Scientist: A tyrosine on one helix, with a phenylalanine in the loop just beyond, marks this site on a bacterial HEAT repeat domain-containing protein. The target reads: MAARLDWQRLCAVLEDLARRDWLHVDAMVAAYRAVVATVHPALLEERLERSSDPRLRRLALEALKRAVRPKEGWSTELRAKLTAYRSDPSPLVAGAAAYVFLPEG

The starting antibody Fv reads: VH: QVQLVQSGAEVKKPGASVKVSCKVSGYTDENYSIHWVRQAPGKGLEWMGGFYVGYDKAIYAQKFQGRVTMTEDTSTDTAYMELSSLRSEDTAVYYCATMDYDDPPPGTKDPWGQGTLVTVSS VL: QSVVTQPPSVSAAPGQKVTISCSGSSSNIGVVIVSWYQQLPGTAPKLLIYDNSQRPSGIPDRFSGSKSGTSATLGITGLQTGDEADYYCGTLDRSKNAEVFGGGTKLTVL

Folding the sequences together gives this model.
Amino acid sequence: MAARLDWQRLCAVLEDLARRDWLHVDAMVAAYRAVVATVHPALLEERLERSSDPRLRRLALEALKRAVRPKEGWSTELRAKLTAYRSDPSPLVAGAAAYVFLPEG
Amino acid sequence: QVQLVQSGAEVKKPGASVKVSCKVSGYTDENYSIHWVRQAPGKGLEWMGGFYVGYDKAIYAQKFQGRVTMTEDTSTDTAYMELSSLRSEDTAVYYCATMDYDDPPPGTKDPWGQGTLVTVSS
Amino acid sequence: QSVVTQPPSVSAAPGQKVTISCSGSSSNIGVVIVSWYQQLPGTAPKLLIYDNSQRPSGIPDRFSGSKSGTSATLGITGLQTGDEADYYCGTLDRSKNAEVFGGGTKLTVL
């Protein structure tokens, strides 16, 4: 099965769980692991980054971290995304983004 | 399962250096950091610095800048912390702990090594 | 000098509850996530709470965490003698670019 279809299905499931208010603590733990396992983290990040639900934006942040490879470093575009996450109105998102290591500051 | 195993206890004289090792097993990529935390007898935890493996970079607490070096040997998956110009107040248990910086849970030190007692006596 | 403070000790009887506070500033607890660690006598610290309030697998639900403003709180209910330990909060201080631990709290179960 194509890995592209798996990330789209994952996003749709997460969005549905959030819409139904079923994205509770245990579901979030499972969601974190599913996001880390995705083979298309940049696409997943892009899909979830502007969600109205801070839990989905937090999952987008985790996908951002997975999409950055240390050898390639942080591009200008990826740094701008991190900066936006650090200014997120939700402490769930901003507090985690504040912890992200950025080797050039 | 990630496991951290540290080198054995050391006894040093003031002015010497010590190098503590921490063997890390169980990671499948380089997206983690190794942090060094010490604890003097009867005292609390003190962060000394961290080494970010994939970035090949260390960040040191200002208190230790100039006295500490943190490295990692990818061929043996072993992290090192070297502290120079030792004084009696450096007597402590030295822990290594890892943080997976691109995998939940973020910002947490888990697991920890067993600790290495370094005694500096005159 | 710790930039994040905790009471040096707390105590309560078995079966009771306690809270342990962790007081910081807008450069740390106010903007960054908080973790809690348990250190049993003679052992390495162990992660107890992450992400302000979440429990890792294997930590019973009688341990809870919360954060409000520049302070965080660890709650422990149903106290057991095995809970006697030192407890530390941990976070990042953004202004110092340094990880920081609270001074630690010794819990005695009497």

Colleague: Every structure and binding outcome here comes from computation, not measurement. Numbering is sequential along each chain. Binder residues carry VH or VL, and the rest are the target's.

That tyrosine, Y99, meets VL V32, I33, L92 and E99, while VH Y52, Y55 and I59 lie against F101. Each variant is built on the reference, the best design so far, and compared with it.

Scientist: Do VH G54Y, Y55D, D102E and P104I together disrupt association?

Colleague: Yes, severely, by prediction. No reliable bound arrangement emerges. In the reference, VH Y55 in CDR-H2 rests on P70, F101 and P103 and hydrogen-bonds to W74. A small, charged aspartate probably suits that greasy patch poorly, though any of the four could contribute.

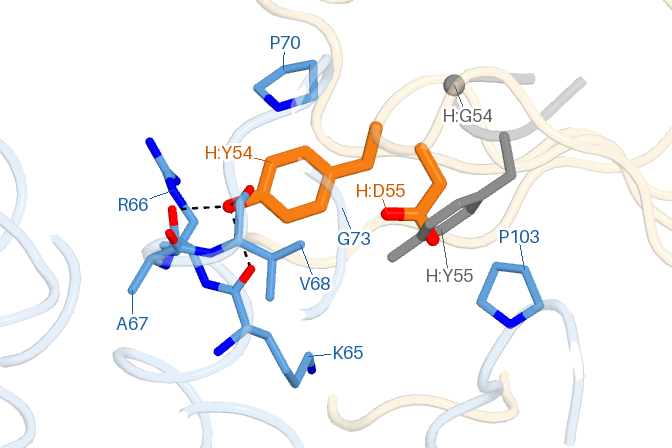
VH Y55D and G54Y near target V68, P70 and P103, with old side chains gray, new ones orange and target residues blue. Only one of the repeated predictions is pictured each time, with dashes for its possible hydrogen bonds; the description keeps to bonds found in a majority of the models.

Scientist: If VH Y52D and D102N were made, would binding suffer?

Colleague: Yes, predicted binding suffers greatly, and the binder again cannot be placed with confidence. The pair removes the ring lying on F101 and the CDR-H3 charge paired with R66. Either loss could matter.

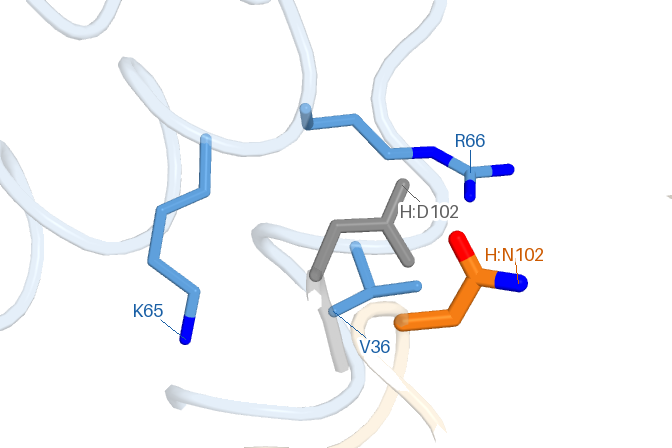
VH D102N near target V36, K65 and R66, with the variant laid onto the earlier pose.

Scientist: Is VH D29E, G54I and K57E with VL I33L an upgrade?

Colleague: No, it's a predicted downgrade. VH E57 finds a salt bridge with K71 and VH I54 meets R69, but VH E29 loses the bridge to R66. In CDR-L1, VL L33 gives up the backbone bond to G95 and trades packing against Y99 for a backbone hydrogen bond. The new contacts apparently fail to compensate.

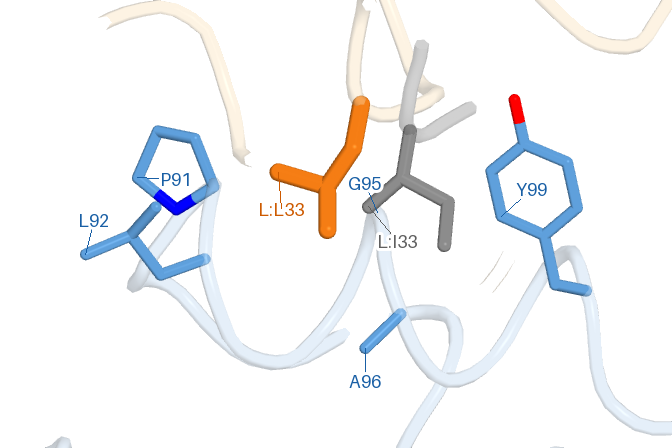
VL I33L beside target G95, A96 and Y99.

Scientist: Do VH N31Y and K109E disrupt association?

Colleague: No, the model has it promoted, and this becomes the reference. In CDR-H1, VH N31 only grazes R66 and P70, whereas tyrosine settles against P70, a good partner for an aromatic ring. VH E109 loses the lysine's faint touch on Y99. The ring is a plausible explanation, but the charge reversal may also count.

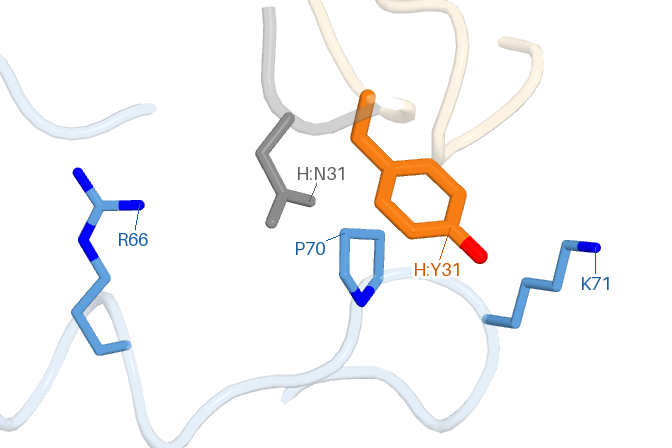
VH N31Y near target R66, P70 and K71.

Scientist: Would binding suffer with VH E30D, Y31R and D103E?

Colleague: No, it's expected to improve, so all three carry forward. VH R31 hydrogen-bonds to the backbone of K65, R66 and V68. Free carbonyls at a helix end suit arginine, which may outweigh the nearby positive charge of R66. VH D30 brushes P70, and VH E103 keeps a salt bridge with K65 while pressing against the like-charged E62.

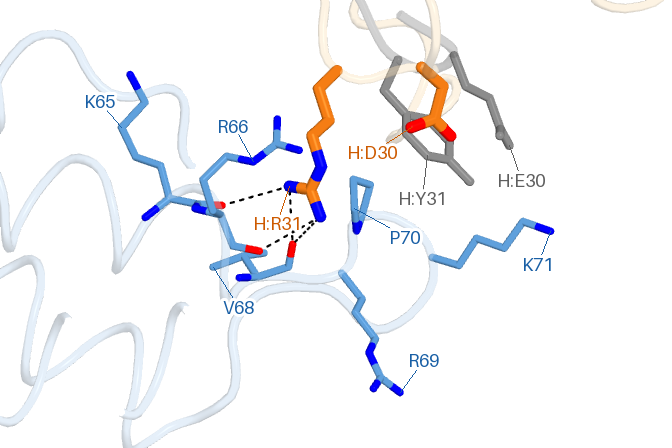
VH Y31R and E30D beside target K65, R66, V68 and P70.

Scientist: Is VH Y101N, E103G and P105L with VL K96R an upgrade?

Colleague: Yes, a predicted upgrade, and the new reference. VH N101 mostly gives up the tyrosine's packing on Y99, and VH G103 loses the K65 bridge. VH L105 and VL R96 make no lasting contact. Removing an acid beside E62 or reshaping CDR-H3 might help, but the contacts don't explain the gain.

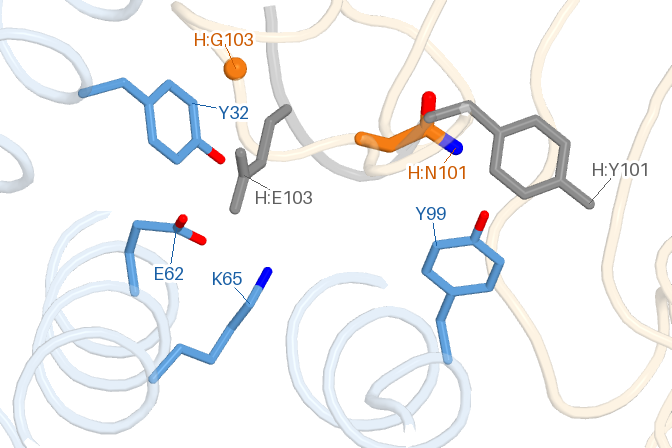
VH Y101N and E103G near target Y32, E62, K65 and Y99.

Scientist: Do VH D102Y and VL R55K disrupt association?

Colleague: No, predicted association is about the same, so the reference stays. VH D102, here paired with K65, becomes a tyrosine that skims K65 and P70. In CDR-L2, VL K55 grazes V25 and V29 just as the arginine does. That salt bridge therefore seems dispensable in this setting.

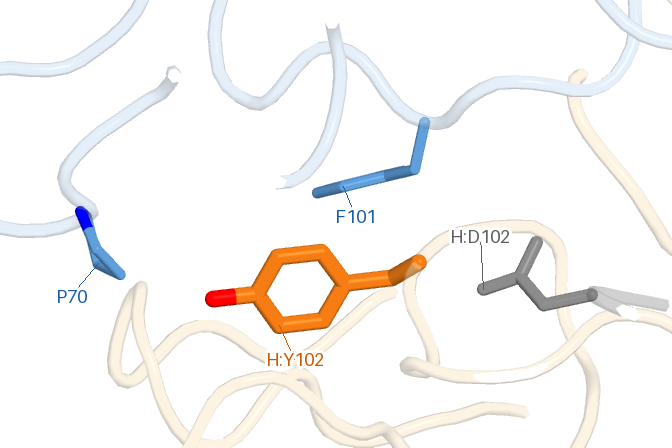
VH D102Y with target P70 and F101, the old binder laid onto the new pose.

Scientist: If VH R31N, N101Y and G103E were made, would binding suffer?

Colleague: Yes, heavily, in the prediction. VH N31 keeps contact with P70 but lacks arginine's bonds to the R66 and V68 backbone. VH Y101 regains Y99, VH E103 sits marginally against E62, and VL Y50 leaves Y32. This supports the three reference residues as a group, without ranking them.

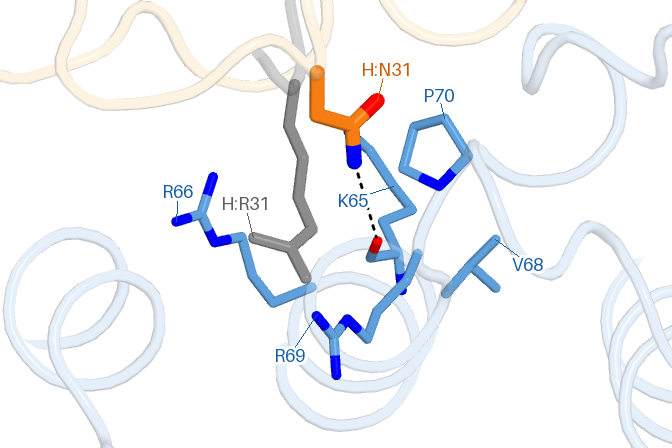
VH R31N beside target R66, V68 and P70.

Scientist: Is VH Y55F and T108L with VL D51Y and S57Q an upgrade?

Colleague: No, it's computed as a large downgrade. VH F55 still fills the patch around P70 and F101 but has no hydroxyl for W74. In CDR-L2, VL Y51 hydrogen-bonds to R58 and the L92 backbone, yet forfeits aspartate's salt bridge with R58 and bond to Y32. Those polar losses are plausible causes, since VH L108 and VL Q57 hold no contact.

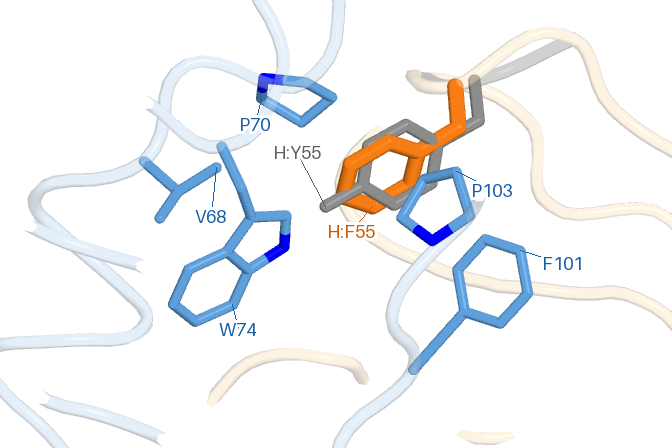
VH Y55F among target V68, P70, W74, F101 and P103.

Scientist: Do VH Y52F and Y55Q disrupt association?

Colleague: Yes, the model has it disrupted. VH F52 keeps F101 and adds P103, but VH Q55 retains only P103, losing P70, F101 and the W74 bond. Glutamine can donate a hydrogen bond, but it probably cannot replace the broad face of a ring.

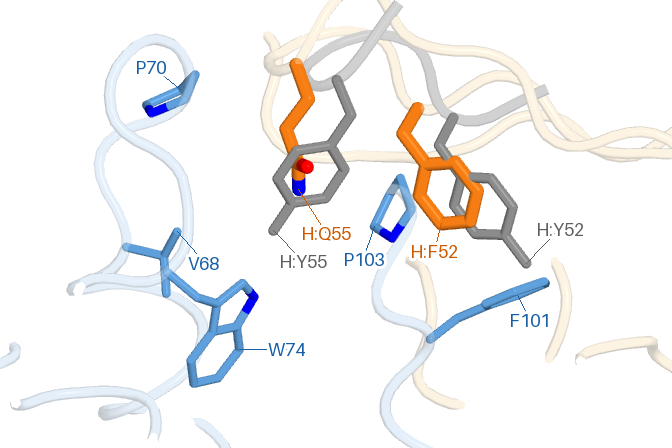
VH Y55Q and Y52F near target P70, W74, F101 and P103.

Scientist: Would binding suffer with VH D30I and Y52W plus VL I33M and L92I?

Colleague: Yes, it's predicted to suffer badly. Each newcomer gains contact: VH I30 with P70, VH W52 with P103, VL M33 with L92 and VL I92 with F101. However, VH Y55 slips off P70 and F101, and VH D29 loses R66. Added bulk may be displacing better interactions.

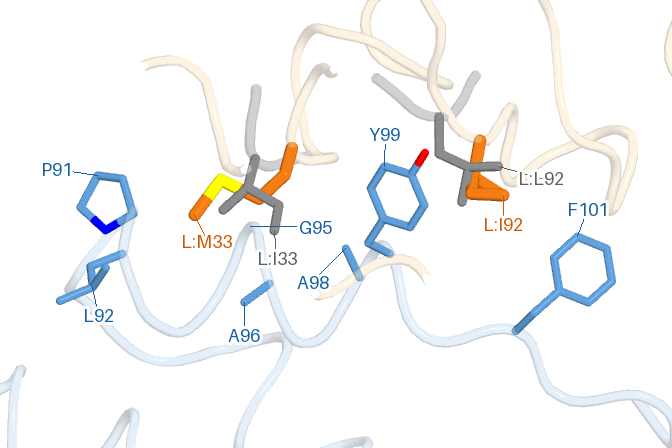
VL I33M and L92I near target L92, G95, Y99 and F101.

Scientist: Is VH D30S, Y52D and P104S with VL E99T an upgrade?

Colleague: No, it's a steep predicted downgrade, and the binder shifts position. VH D52 scarcely reaches F101, VL T99 in CDR-L3 loses glutamate's hydrogen bond and packing with Y99, and VH Y55 leaves P70, W74 and F101. The serines offer little contact. Loosening the hold on both target rings probably allows the shift.

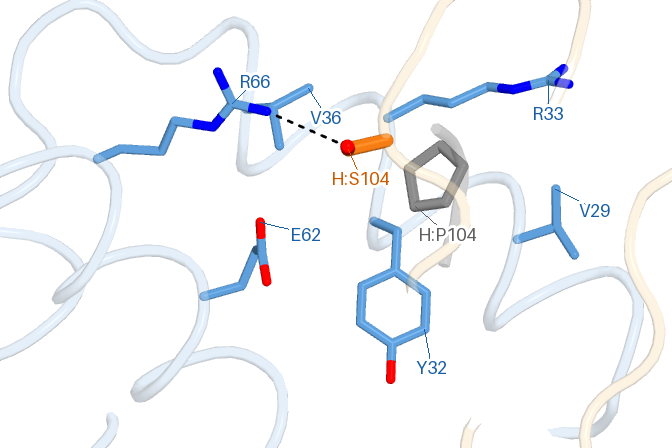
VH P104S near target R33, V36 and E62.

Scientist: Do VH D29S, Y52F and G54Y disrupt association?

Colleague: Yes, association is expected to weaken. VH S29 cannot form the salt bridge with R66, while VH F52 stays on F101. VH Y54 now occupies P70, and VH Y55 loses both P70 and F101. A side chain replacing that glycine may compete with its neighbor.

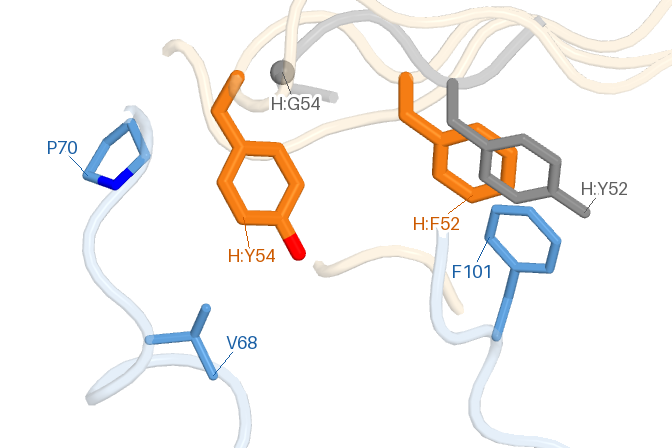
VH G54Y and Y52F near target V68, P70 and F101.

Scientist: If VH M99I and VL I33L were made, would binding suffer?

Colleague: Yes, modelled binding suffers. VH I99 turns a light touch on Y99 into a backbone hydrogen bond. VL L33 keeps the G95 bond and reaches L92, but no longer packs against Y99, as in the earlier leucine variant. Isoleucine's branching may fit that ring better, though the substitution never appears alone.

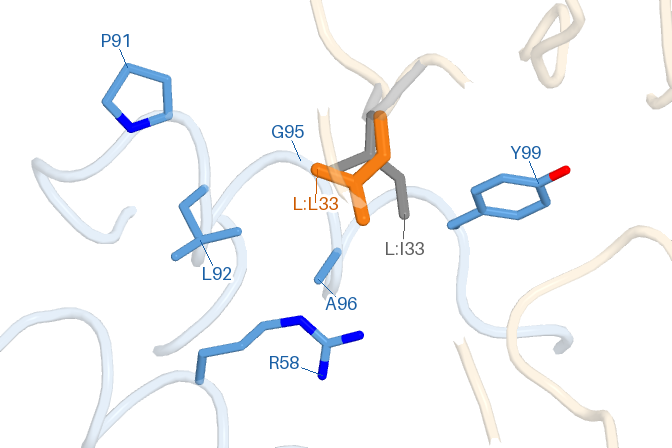
VL I33L beside target L92, G95, A96 and Y99.

Scientist: Is VL V32D, L92K and E99D an upgrade?

Colleague: No, it's a major downgrade in the model, with no dependable pose. All three original residues lie against Y99. Two nonpolar neighbors become charged, and the hydrogen-bonding acid gets shorter, which probably spoils the ring's pocket.

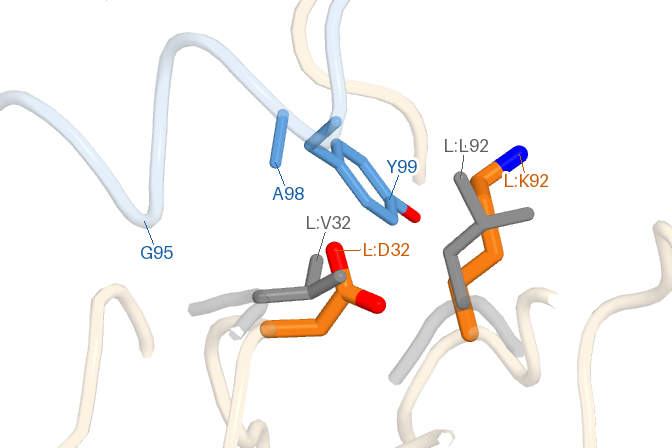
VL V32D and L92K near target G95, A98 and Y99.

Scientist: Do VH Y52F and G103D disrupt association?

Colleague: Yes, sharply, by prediction. VH F52 covers F101 and P103, and VH D103, like the glycine, has no stable contact. Elsewhere, VH Y55 loses F101 and VL Y50 loses Y32. The missing hydroxyl or lost glycine flexibility might be responsible, but the substituted residues' own contacts don't account for it.

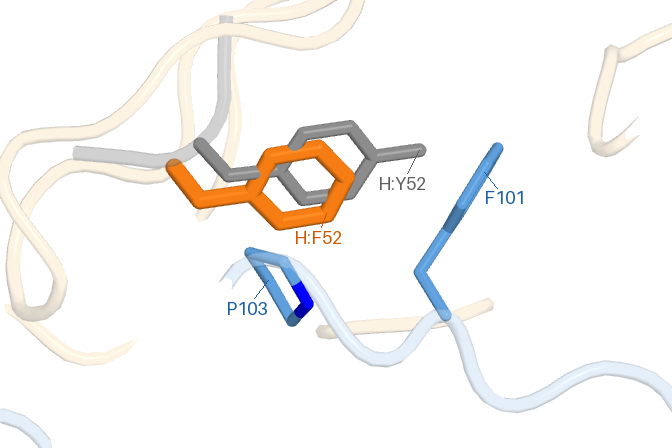
VH Y52F beside target F101 and P103.

Scientist: Would binding suffer with VH D102E and G103A plus VL D51N and N52Q?

Colleague: Yes, the predicted loss is large. VH E102 keeps the K65 bridge and reaches R58 and Y99, but approaches the like-charged E62. VH A103 and VL Q52 make only glancing contacts. Neutral VL N51 loses the R58 salt bridge, the Y32 bond and most contact with L92, again suggesting that an acid belongs there.

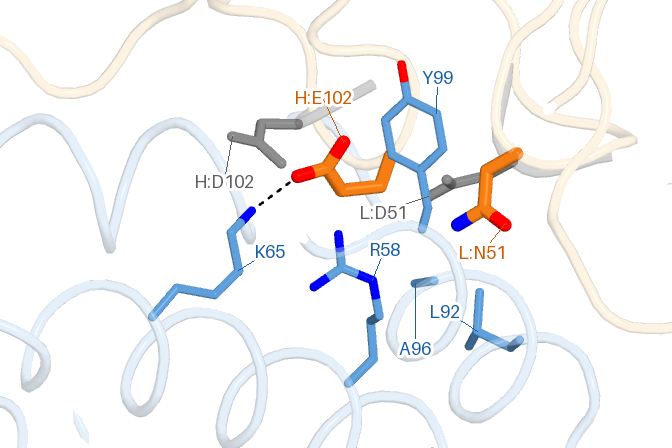
VH D102E and VL D51N near target R58, K65, L92 and Y99, the old binder laid onto the new pose.

Scientist: Which design comes out best overall?

Colleague: The one carrying VH E30D, N31R, Y101N, D103G, P105L and K109E with VL K96R. It is predicted to bind far better than the start, with a confidently modelled interface. It reads: VH: QVQLVQSGAEVKKPGASVKVSCKVSGYTDDRYSIHWVRQAPGKGLEWMGGFYVGYDKAIYAQKFQGRVTMTEDTSTDTAYMELSSLRSEDTAVYYCATMDNDGPLPGTEDPWGQGTLVTVSS VL: QSVVTQPPSVSAAPGQKVTISCSGSSSNIGVVIVSWYQQLPGTAPKLLIYDNSQRPSGIPDRFSGSKSGTSATLGITGLQTGDEADYYCGTLDRSRNAEVFGGGTKLTVL

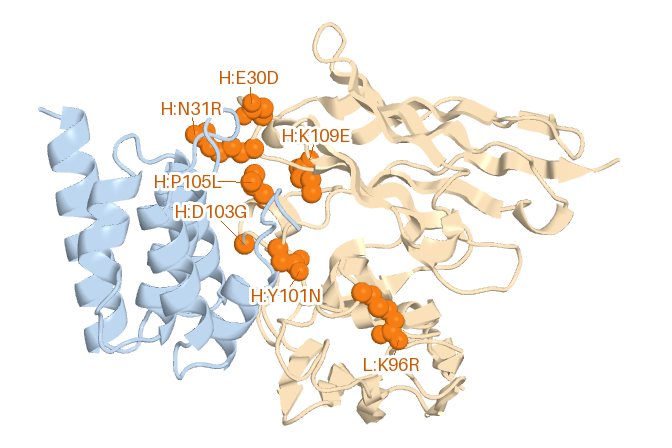
The final complex, with the target pale blue, the binder pale orange and side chains differing from the start as orange spheres.

Scientist: What does this target want from a binder?

Colleague: The predictions favor enclosing Y99 with nonpolar VL V32, I33 and L92, plus VL E99 for a hydrogen bond. Around F101 they favor VH I59 and tyrosines at VH 52 and 55, the latter also covering P70 and bonding to W74. They favor arginine at VH 31 for the R66 and V68 backbone, and aspartates at VH 29 and VL 51 for R66 and R58. VH 102 appears more tolerant.

They disfavor new charges at VH 52 and 55 or VL 32 and 92, bulk at VH 54, and replacing VH G103. Extra contacts often accompany worse predictions when established ones slip. Since substitutions always come in groups, each single-position preference remains an inference.